Mutating a minibinder against an Actinomycetota protein

A methionine at the very start of the target chain marked the binding site, offering both a greasy side chain and a backbone available for hydrogen bonding. The target was a bacteriocin-type signal sequence-containing protein from Actinomycetota, possibly one domain of it, and the binder was a 91-residue minibinder. All structures were modelled, and every binding effect was a prediction drawn from them rather than a measurement.

Target sequence: MQIDKEQVVELLRSKGEEQRVEQAERELPDQMDTDEHADLLSGYGLGPQELIAKLGGGPLGGLTGR

Starting binder: QLLLPSPKTKKERKIAIRILKKEISKLIKIVDKKIKKIKKAEPKGAAKERAEAELTHYNMIKKFLENNRKHDTNPKDLLMIVTFFGAYLAQ

The two are predicted to dock like this:
Amino acid sequence: MQIDKEQVVELLRSKGEEQRVEQAERELPDQMDTDEHADLLSGYGLGPQELIAKLGGGPLGGLTGR
Amino acid sequence: QLLLPSPKTKKERKIAIRILKKEISKLIKIVDKKIKKIKKAEPKGAAKERAEAELTHYNMIKKFLENNRKHDTNPKDLLMIVTFFGAYLAQ
């Protein structure tokens, strides 16, 4: 599953992890794959299901689909 | 609603990927329509701030869909993307 650095930074902000945003902006590649970069993304708590849930609704979203 | 069985052969995998990426293209068009509608409304004041956040959200979804359409995303992940965003954007 493909994701870019901008999307990871925005997800970190939505999770309230502002402290890690500057580090992520410096250290993450511009483009990532959840399979190839699994170790890197798991360090940020981001797997395929978490990415989809956050991109579609965010942590504050009023989820009605479940 | 897209229903695909798990592909068993390399040919079935290639066909499933093609179908799922066509579905992603349809989702991108829906996202573009939502973006266009927000911009046409020309909101002012506090509504403008909400519209800008909504545009940021939809632009992130669009970029995510485009990245997974462009690159070699496996069919299981493509199905997950199409299923979730198909329901989310059909509102």

The starting binder, the first running best, faced the target with its second and third helices and the loop between them. These covered a largely nonpolar patch of the target (Met1, Ile52, Leu55, Gly56) and its polar, acidic border (Gln2, Glu6, Gln7, Glu10, Asp35). All mutations were made in the binder.

Mutant 1. Asp77Lys and Ile81Phe changed two third-helix residues that lay against target Met1. Asp77 also hydrogen-bonded to that methionine's backbone, close to the like charge of target Asp35. Owing to the pair, the complex was predicted to weaken greatly. No reliable binding arrangement emerged. A lost hydrogen bond or crowding by the ring may have outweighed any relief of charge repulsion.

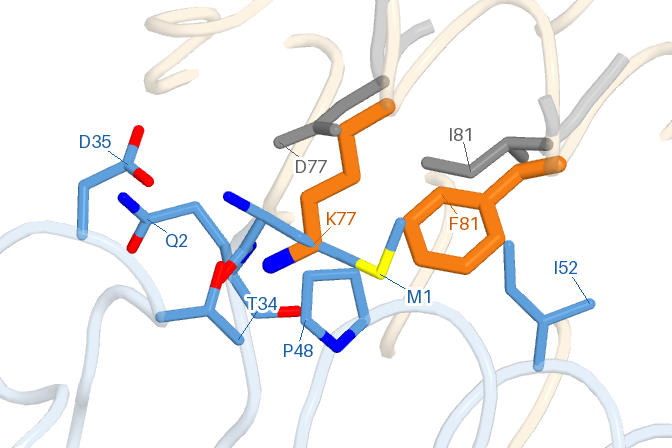
Asp77Lys and Ile81Phe overlaid on the earlier pose near target Met1 and Asp35, with old side chains gray, new ones orange and target residues blue. Only one of the repeated predictions is pictured each time, with dashes for its possible hydrogen bonds; a bond that most other predictions lack is treated as absent in the text.

Mutant 2. Phe84Leu removed a third-helix ring that rested on target Ile52 and Gly56. According to the prediction, this mutant bound worse than the running best. Leucine kept Ile52 but lost Gly56, although binder Phe64 and Phe85 gained contact with Ile52. Glycine leaves a helix backbone exposed, and a broad ring probably covered that flat spot better.

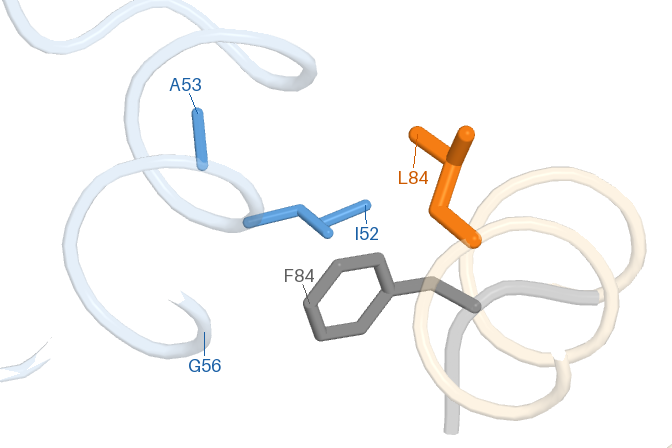
Phe84Leu beside target Ile52, Ala53 and Gly56.

Mutant 3. Asn68Glu replaced a second-helix amide that touched target Gln2 and hydrogen-bonded to its backbone. The result was a loss of predicted affinity. The binder docked differently, with Glu68 only grazing target Leu55 and Gly56. Glutamate cannot donate a hydrogen bond as asparagine does, and its charge probably suited the acidic border poorly.

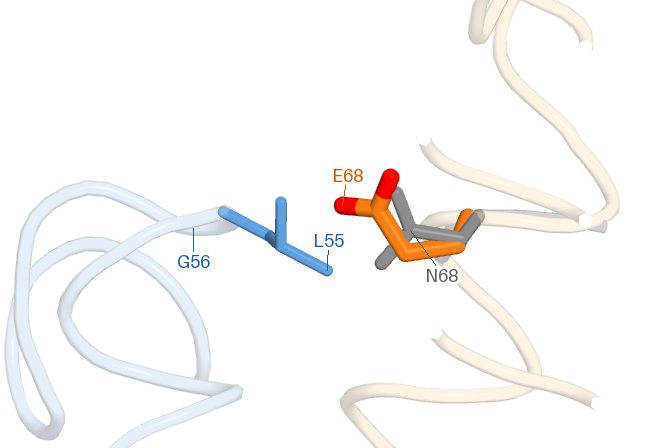
Asn68Glu near target Leu55 and Gly56, with the old binder overlaid on the new pose.

Mutant 4. Asp77Pro and Ile81Val again changed the residues holding the backbone and flank of target Met1. With both in place, the binder was expected to bind worse. It found no dependable placement. Proline lacks aspartate's hydrogen-bonding group and valine has less reach than isoleucine, so either could have loosened the hold on the methionine.

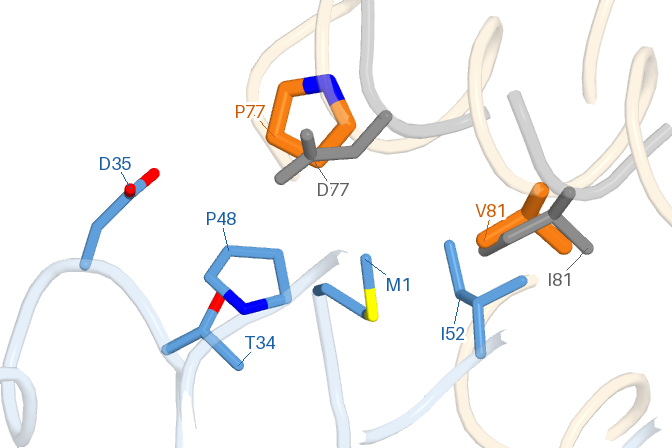
Asp77Pro and Ile81Val with target Met1, Asp35, Pro48 and Ile52.

Mutant 5. His71Gln altered a loop residue lying against target Gln2, while Phe84Ile replaced the ring over target Ile52 and Gly56. Relative to the running best, the pair made a far poorer predicted binder. Its position on the target was uncertain. Losing the ring was a plausible cause, given mutant 2, but the two effects could not be separated.

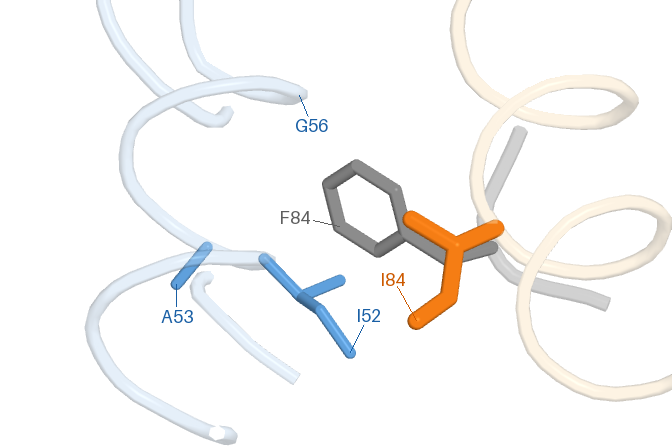
Phe84Ile with target Ile52, Ala53 and Gly56.

Mutant 6. Phe64Trp enlarged a second-helix ring touching target Met1 and Leu55, and Asn68Leu replaced the amide bonded to the backbone of target Gln2. Owing to these mutations, the modelled complex weakened sharply. No trustworthy contacts could be read from it. Tryptophan may have been too bulky, and leucine's side chain could not have supplied the hydrogen bond.

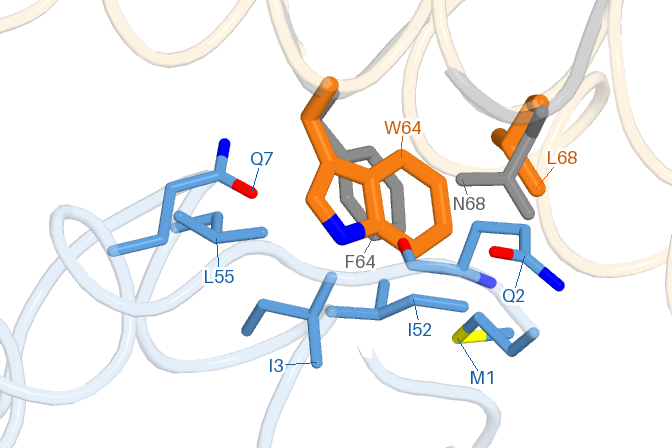
Phe64Trp and Asn68Leu overlaid on the earlier pose near target Met1, Gln2 and Leu55.

Mutant 7. His71Arg changed the loop histidine whose only partner was target Gln2. According to the prediction, this mutant bound better than the running best. Arginine kept that contact, reached target Gln31 and formed a salt bridge with target Asp4. Its length and positive charge probably let it engage an acid that histidine had left unpaired. His71Arg was carried forward.

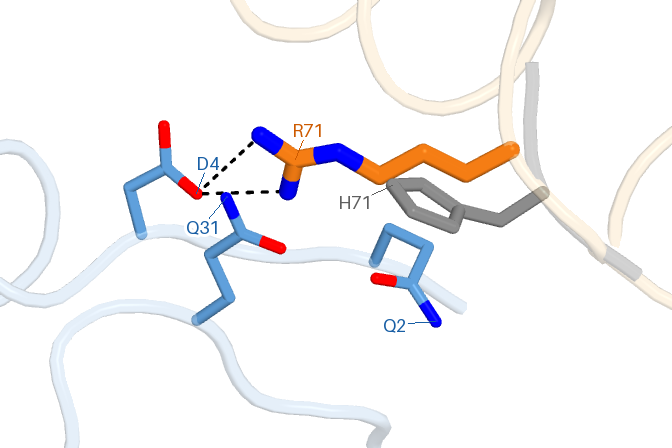
His71Arg beside target Gln2, Asp4 and Gln31.

Mutant 8. Arg71Thr shortened the residue spanning target Gln2, Asp4 and Gln31, and Phe85Ile replaced a third-helix ring that now lay on target Ile52. Predicted affinity fell. In an altered pose, Thr71 had no lasting partner and Ile85 met target Leu51. The missing salt bridge was a likely contributor, though loss of the ring may also have mattered.

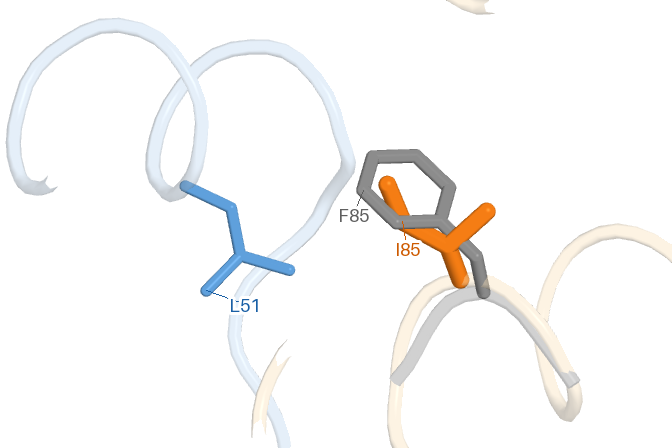
Phe85Ile near target Leu51, with the old binder overlaid on the new pose.

Mutant 9. Met60Glu and Asn74Lys came together. Met60, in the second helix, nestled against target Glu10, Leu11 and Leu55, its backbone hydrogen-bonded to target Gln7; loop residue Asn74 hydrogen-bonded to target Asp35. With both mutations in place, the binder was expected to bind far worse. No convincing complex formed. A carboxylate between leucines and another acid seemed the likelier problem, but this pair did not isolate it.

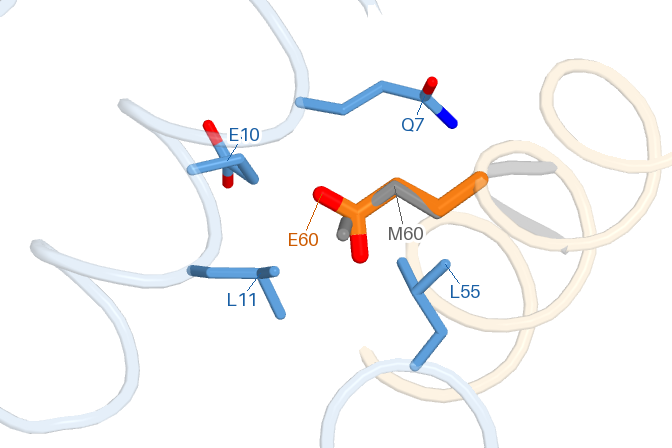
Met60Glu overlaid on the earlier pose among target Gln7, Glu10, Leu11 and Leu55.

Mutant 10. Met60Gln replaced the methionine against target Leu11 and Leu55, and Asn68Ser shortened the side chain bonded to target Gln2. Relative to the running best, they made a much poorer binder in the prediction. The binder shifted, leaving Gln60 brushing target Gln49 and Ile52 and Ser68 without a stable contact. Glutamine was perhaps too polar for the leucines, or serine too short for the backbone bond.

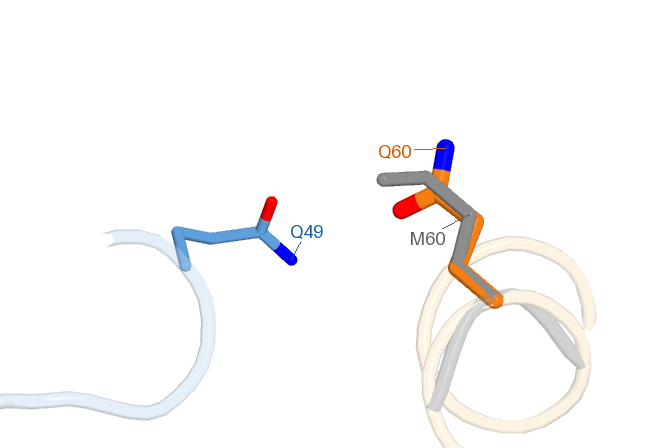
Met60Gln near target Gln49, with the old binder overlaid on the new pose.

Mutant 11. Asn67Asp and Arg71Leu changed two partners of target Asp4, which took a hydrogen bond from second-helix Asn67 and a salt bridge from Arg71. Owing to the pair, the computed complex became much weaker. The binder sat differently, with Asp67 disengaged and Leu71 just reaching target Pro59. Together the mutations probably turned attraction to Asp4 into repulsion.

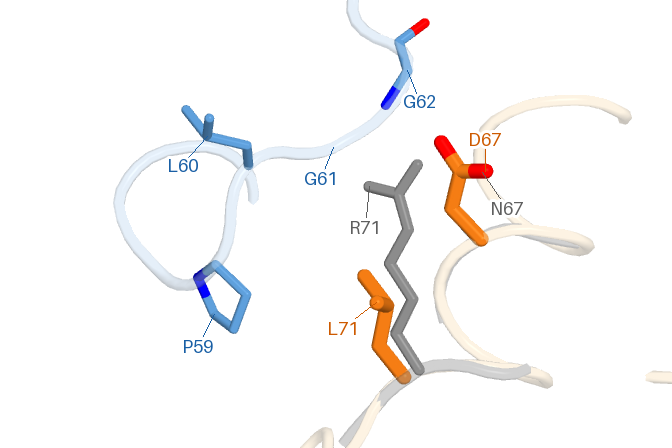
Arg71Leu and Asn67Asp with target Pro59 through Gly62, the old binder overlaid on the new pose.

Mutant 12. Lys63Met replaced a second-helix lysine that by now only skimmed target Asp4 and Gln7, and Asn74Lys replaced the amide bonded to target Asp35. According to the prediction, this mutant bound better than the running best. Met63 lay along target Glu6 and Gln7, and Lys74 formed a salt bridge with Asp35. Binder Met60 added packing against target Gln7 and Arg71 a hydrogen bond to target Gln2, while binder Met80 lost target Gln49. Closer packing, charge pairing or both could have accounted for the gain. Both mutations were carried forward.

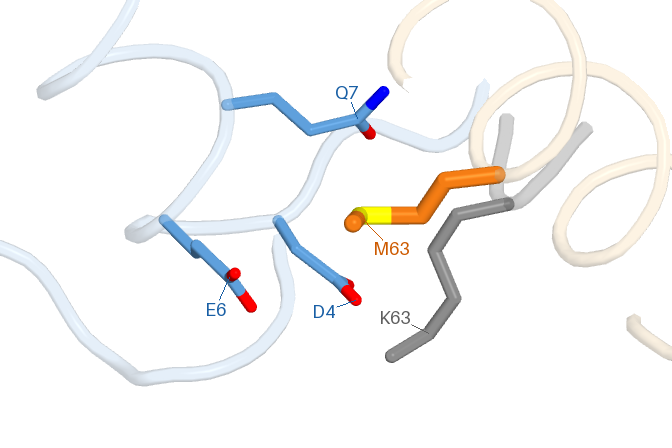
Lys63Met beside target Asp4, Glu6 and Gln7.

Mutant 13. Lys37Ala trimmed a first-helix residue with no regular target partner, and Met60Glu replaced the methionine among target Gln7, Glu10, Leu11 and Leu55. The result was a large loss of predicted affinity. The binding geometry was unresolved. Suspicion fell on Met60Glu, which lay in the interface and was shared with mutant 9.

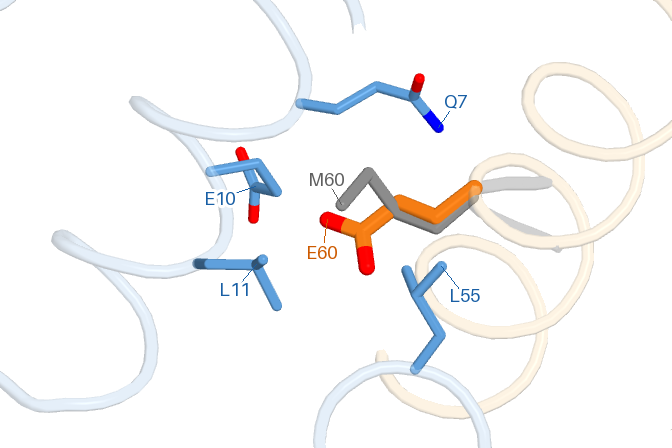
Met60Glu superimposed on the earlier pose, with target Gln7, Glu10, Leu11 and Leu55.

Mutant 14. Thr73Val exchanged a hydroxyl for a methyl at a loop position in faint contact with target Met1 and Gln2. With it in place, the binder was expected to bind about the same. Valine touched both just as lightly, suggesting that the hydroxyl had contributed little. The mutation was not kept.

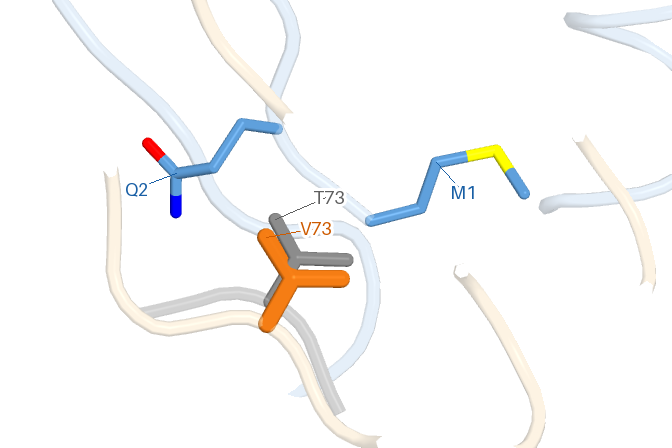
Thr73Val beside target Met1 and Gln2.

Mutant 15. Phe84Val and Tyr88Gln removed two third-helix rings covering target Gly56, the first of which also touched target Ile52. Relative to the running best, they made a poorer predicted binder. Gln88 still met Gly56, but Val84 reached only Ile52. Binder His57 moved from target Gly56 to Leu55, and binder Phe64 gained target Ile3 and Ile52. Binder Met80 and Ile81 lost target Pro48 and Met1, respectively. Thinner cover over the glycine, as in mutant 2, was a plausible cause.

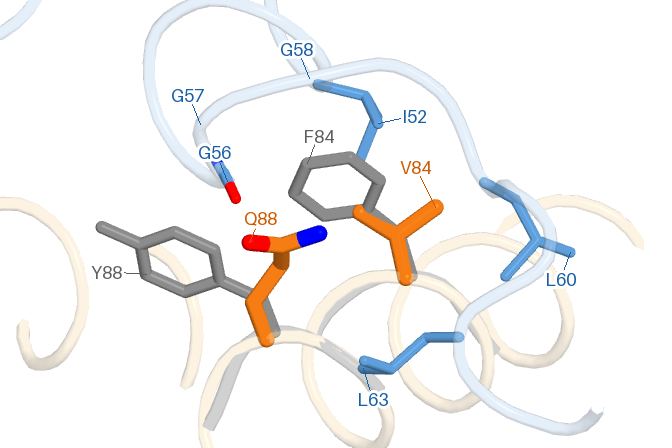
Tyr88Gln and Phe84Val near target Ile52 and Gly56, with the old binder overlaid on the new pose.

Mutant 16. Met60Glu changed the methionine against target Leu11 and Leu55, while Phe84Tyr added a hydroxyl to the ring over target Ile52 and Gly56. Owing to the two, the complex was predicted to weaken severely. The model offered no credible pose to explain this, although the glutamate's earlier appearances pointed to position 60.

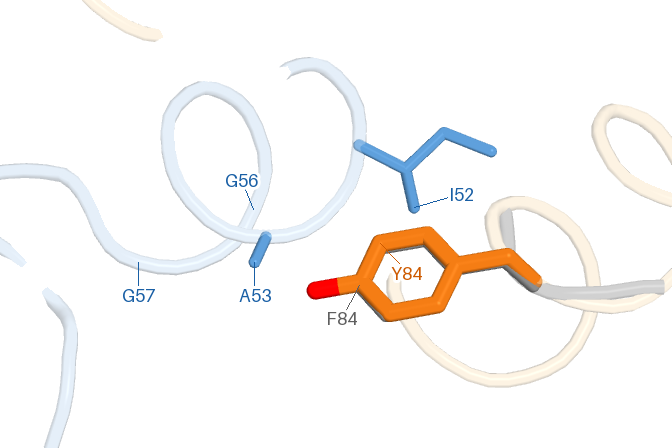
Phe84Tyr overlaid on the earlier pose near target Ile52, Ala53, Gly56 and Gly57.

Mutant 17. Lys36Glu reversed a first-helix charge that made no consistent target contact, and Met60Glu again replaced the methionine beside target Glu10, Leu11 and Leu55. According to the prediction, this mutant bound far worse than the running best. It could not be placed with any certainty. The interface mutation was again the likelier cause.

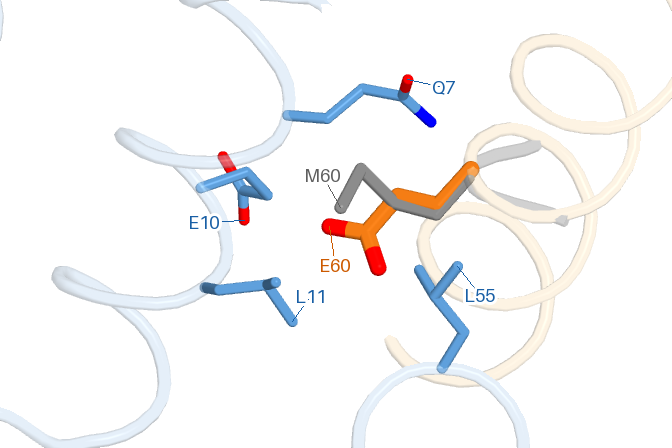
Met60Glu set onto the earlier pose beside target Gln7, Glu10, Leu11 and Leu55.

Mutant 18. Met60Glu was made alone, at the position contacting target Gln7, Glu10, Leu11 and Leu55. Predicted affinity dropped steeply. No well-defined complex remained, so this mutation was sufficient to explain the losses in mutants 9, 13, 16 and 17. Burying a polar group against the leucines was probably costly, which also fitted the glutamine in mutant 10, and repulsion from target Glu10 may have added to it.

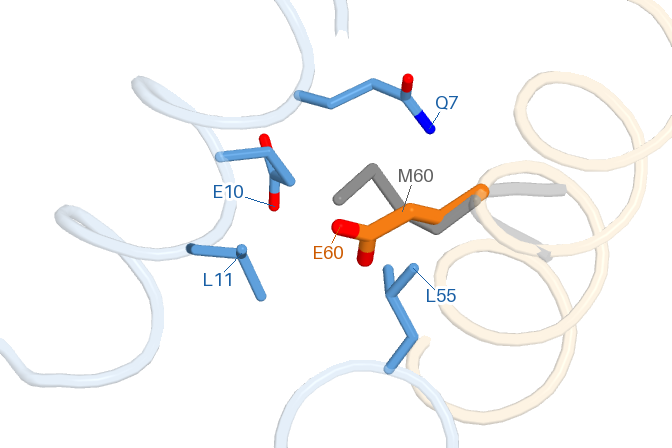
Met60Glu alone, overlaid on the earlier pose with target Gln7, Glu10, Leu11 and Leu55.

Mutant 19. Thr73Val changed the loop residue grazing target Met1 and Gln2, and Phe84Tyr changed the ring on target Ile52 and Gly56. With both in place, the binder was expected to bind about as well as before. Each new residue kept the old contacts, suggesting that either ring could cover the glycine. Neither mutation was kept.

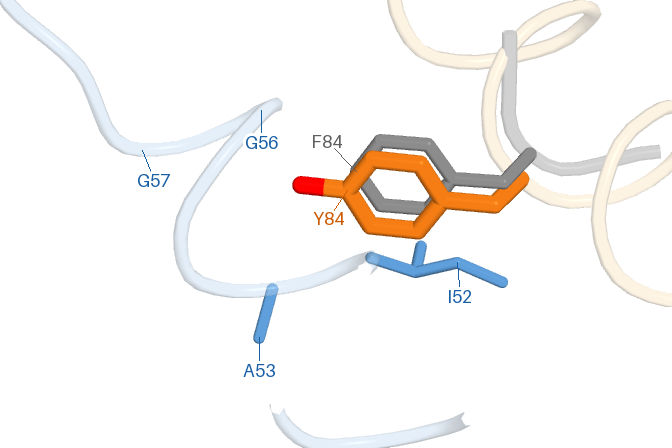
Phe84Tyr beside target Ile52, Ala53, Gly56 and Gly57.

The best design overall was mutant 12, carrying Lys63Met, His71Arg and Asn74Lys. It was predicted to bind far better than the starting binder, and its interface was modelled with confidence.

Final binder: QLLLPSPKTKKERKIAIRILKKEISKLIKIVDKKIKKIKKAEPKGAAKERAEAELTHYNMIKMFLENNRKRDTKPKDLLMIVTFFGAYLAQ

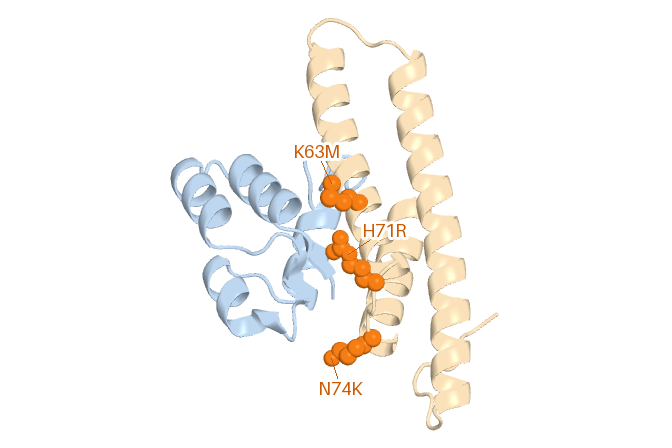
The final complex, with the target pale blue, the binder pale orange and side chains that differ from the start as orange spheres.

For this target, the predictions favored a nonpolar core. Binder Met60 belonged against target Leu11 and Leu55, and position 84 needed an aromatic ring, phenylalanine or tyrosine, over target Ile52 and Gly56. Binder Phe64, Ile81, Phe85 and Tyr88 extended that surface, though each was changed only alongside another mutation. At the target's N terminus, the favored designs kept binder Asn68 and Asp77 hydrogen-bonded to the backbone of target Gln2 and Met1.

Around the core, the predictions favored long, positive side chains facing the target's acids: Arg71 at target Asp4, supported by binder Asn67, and Lys74 at target Asp35. The lysine's benefit was seen only together with Met63, which lay against target Glu6 and Gln7. Position 73 accepted threonine or valine. The changes to avoid on these predictions were glutamate at 60 above all, glutamate at 68, a smaller aliphatic side chain at 84, and combinations that stripped the binder of its partners for target Met1 or Asp4.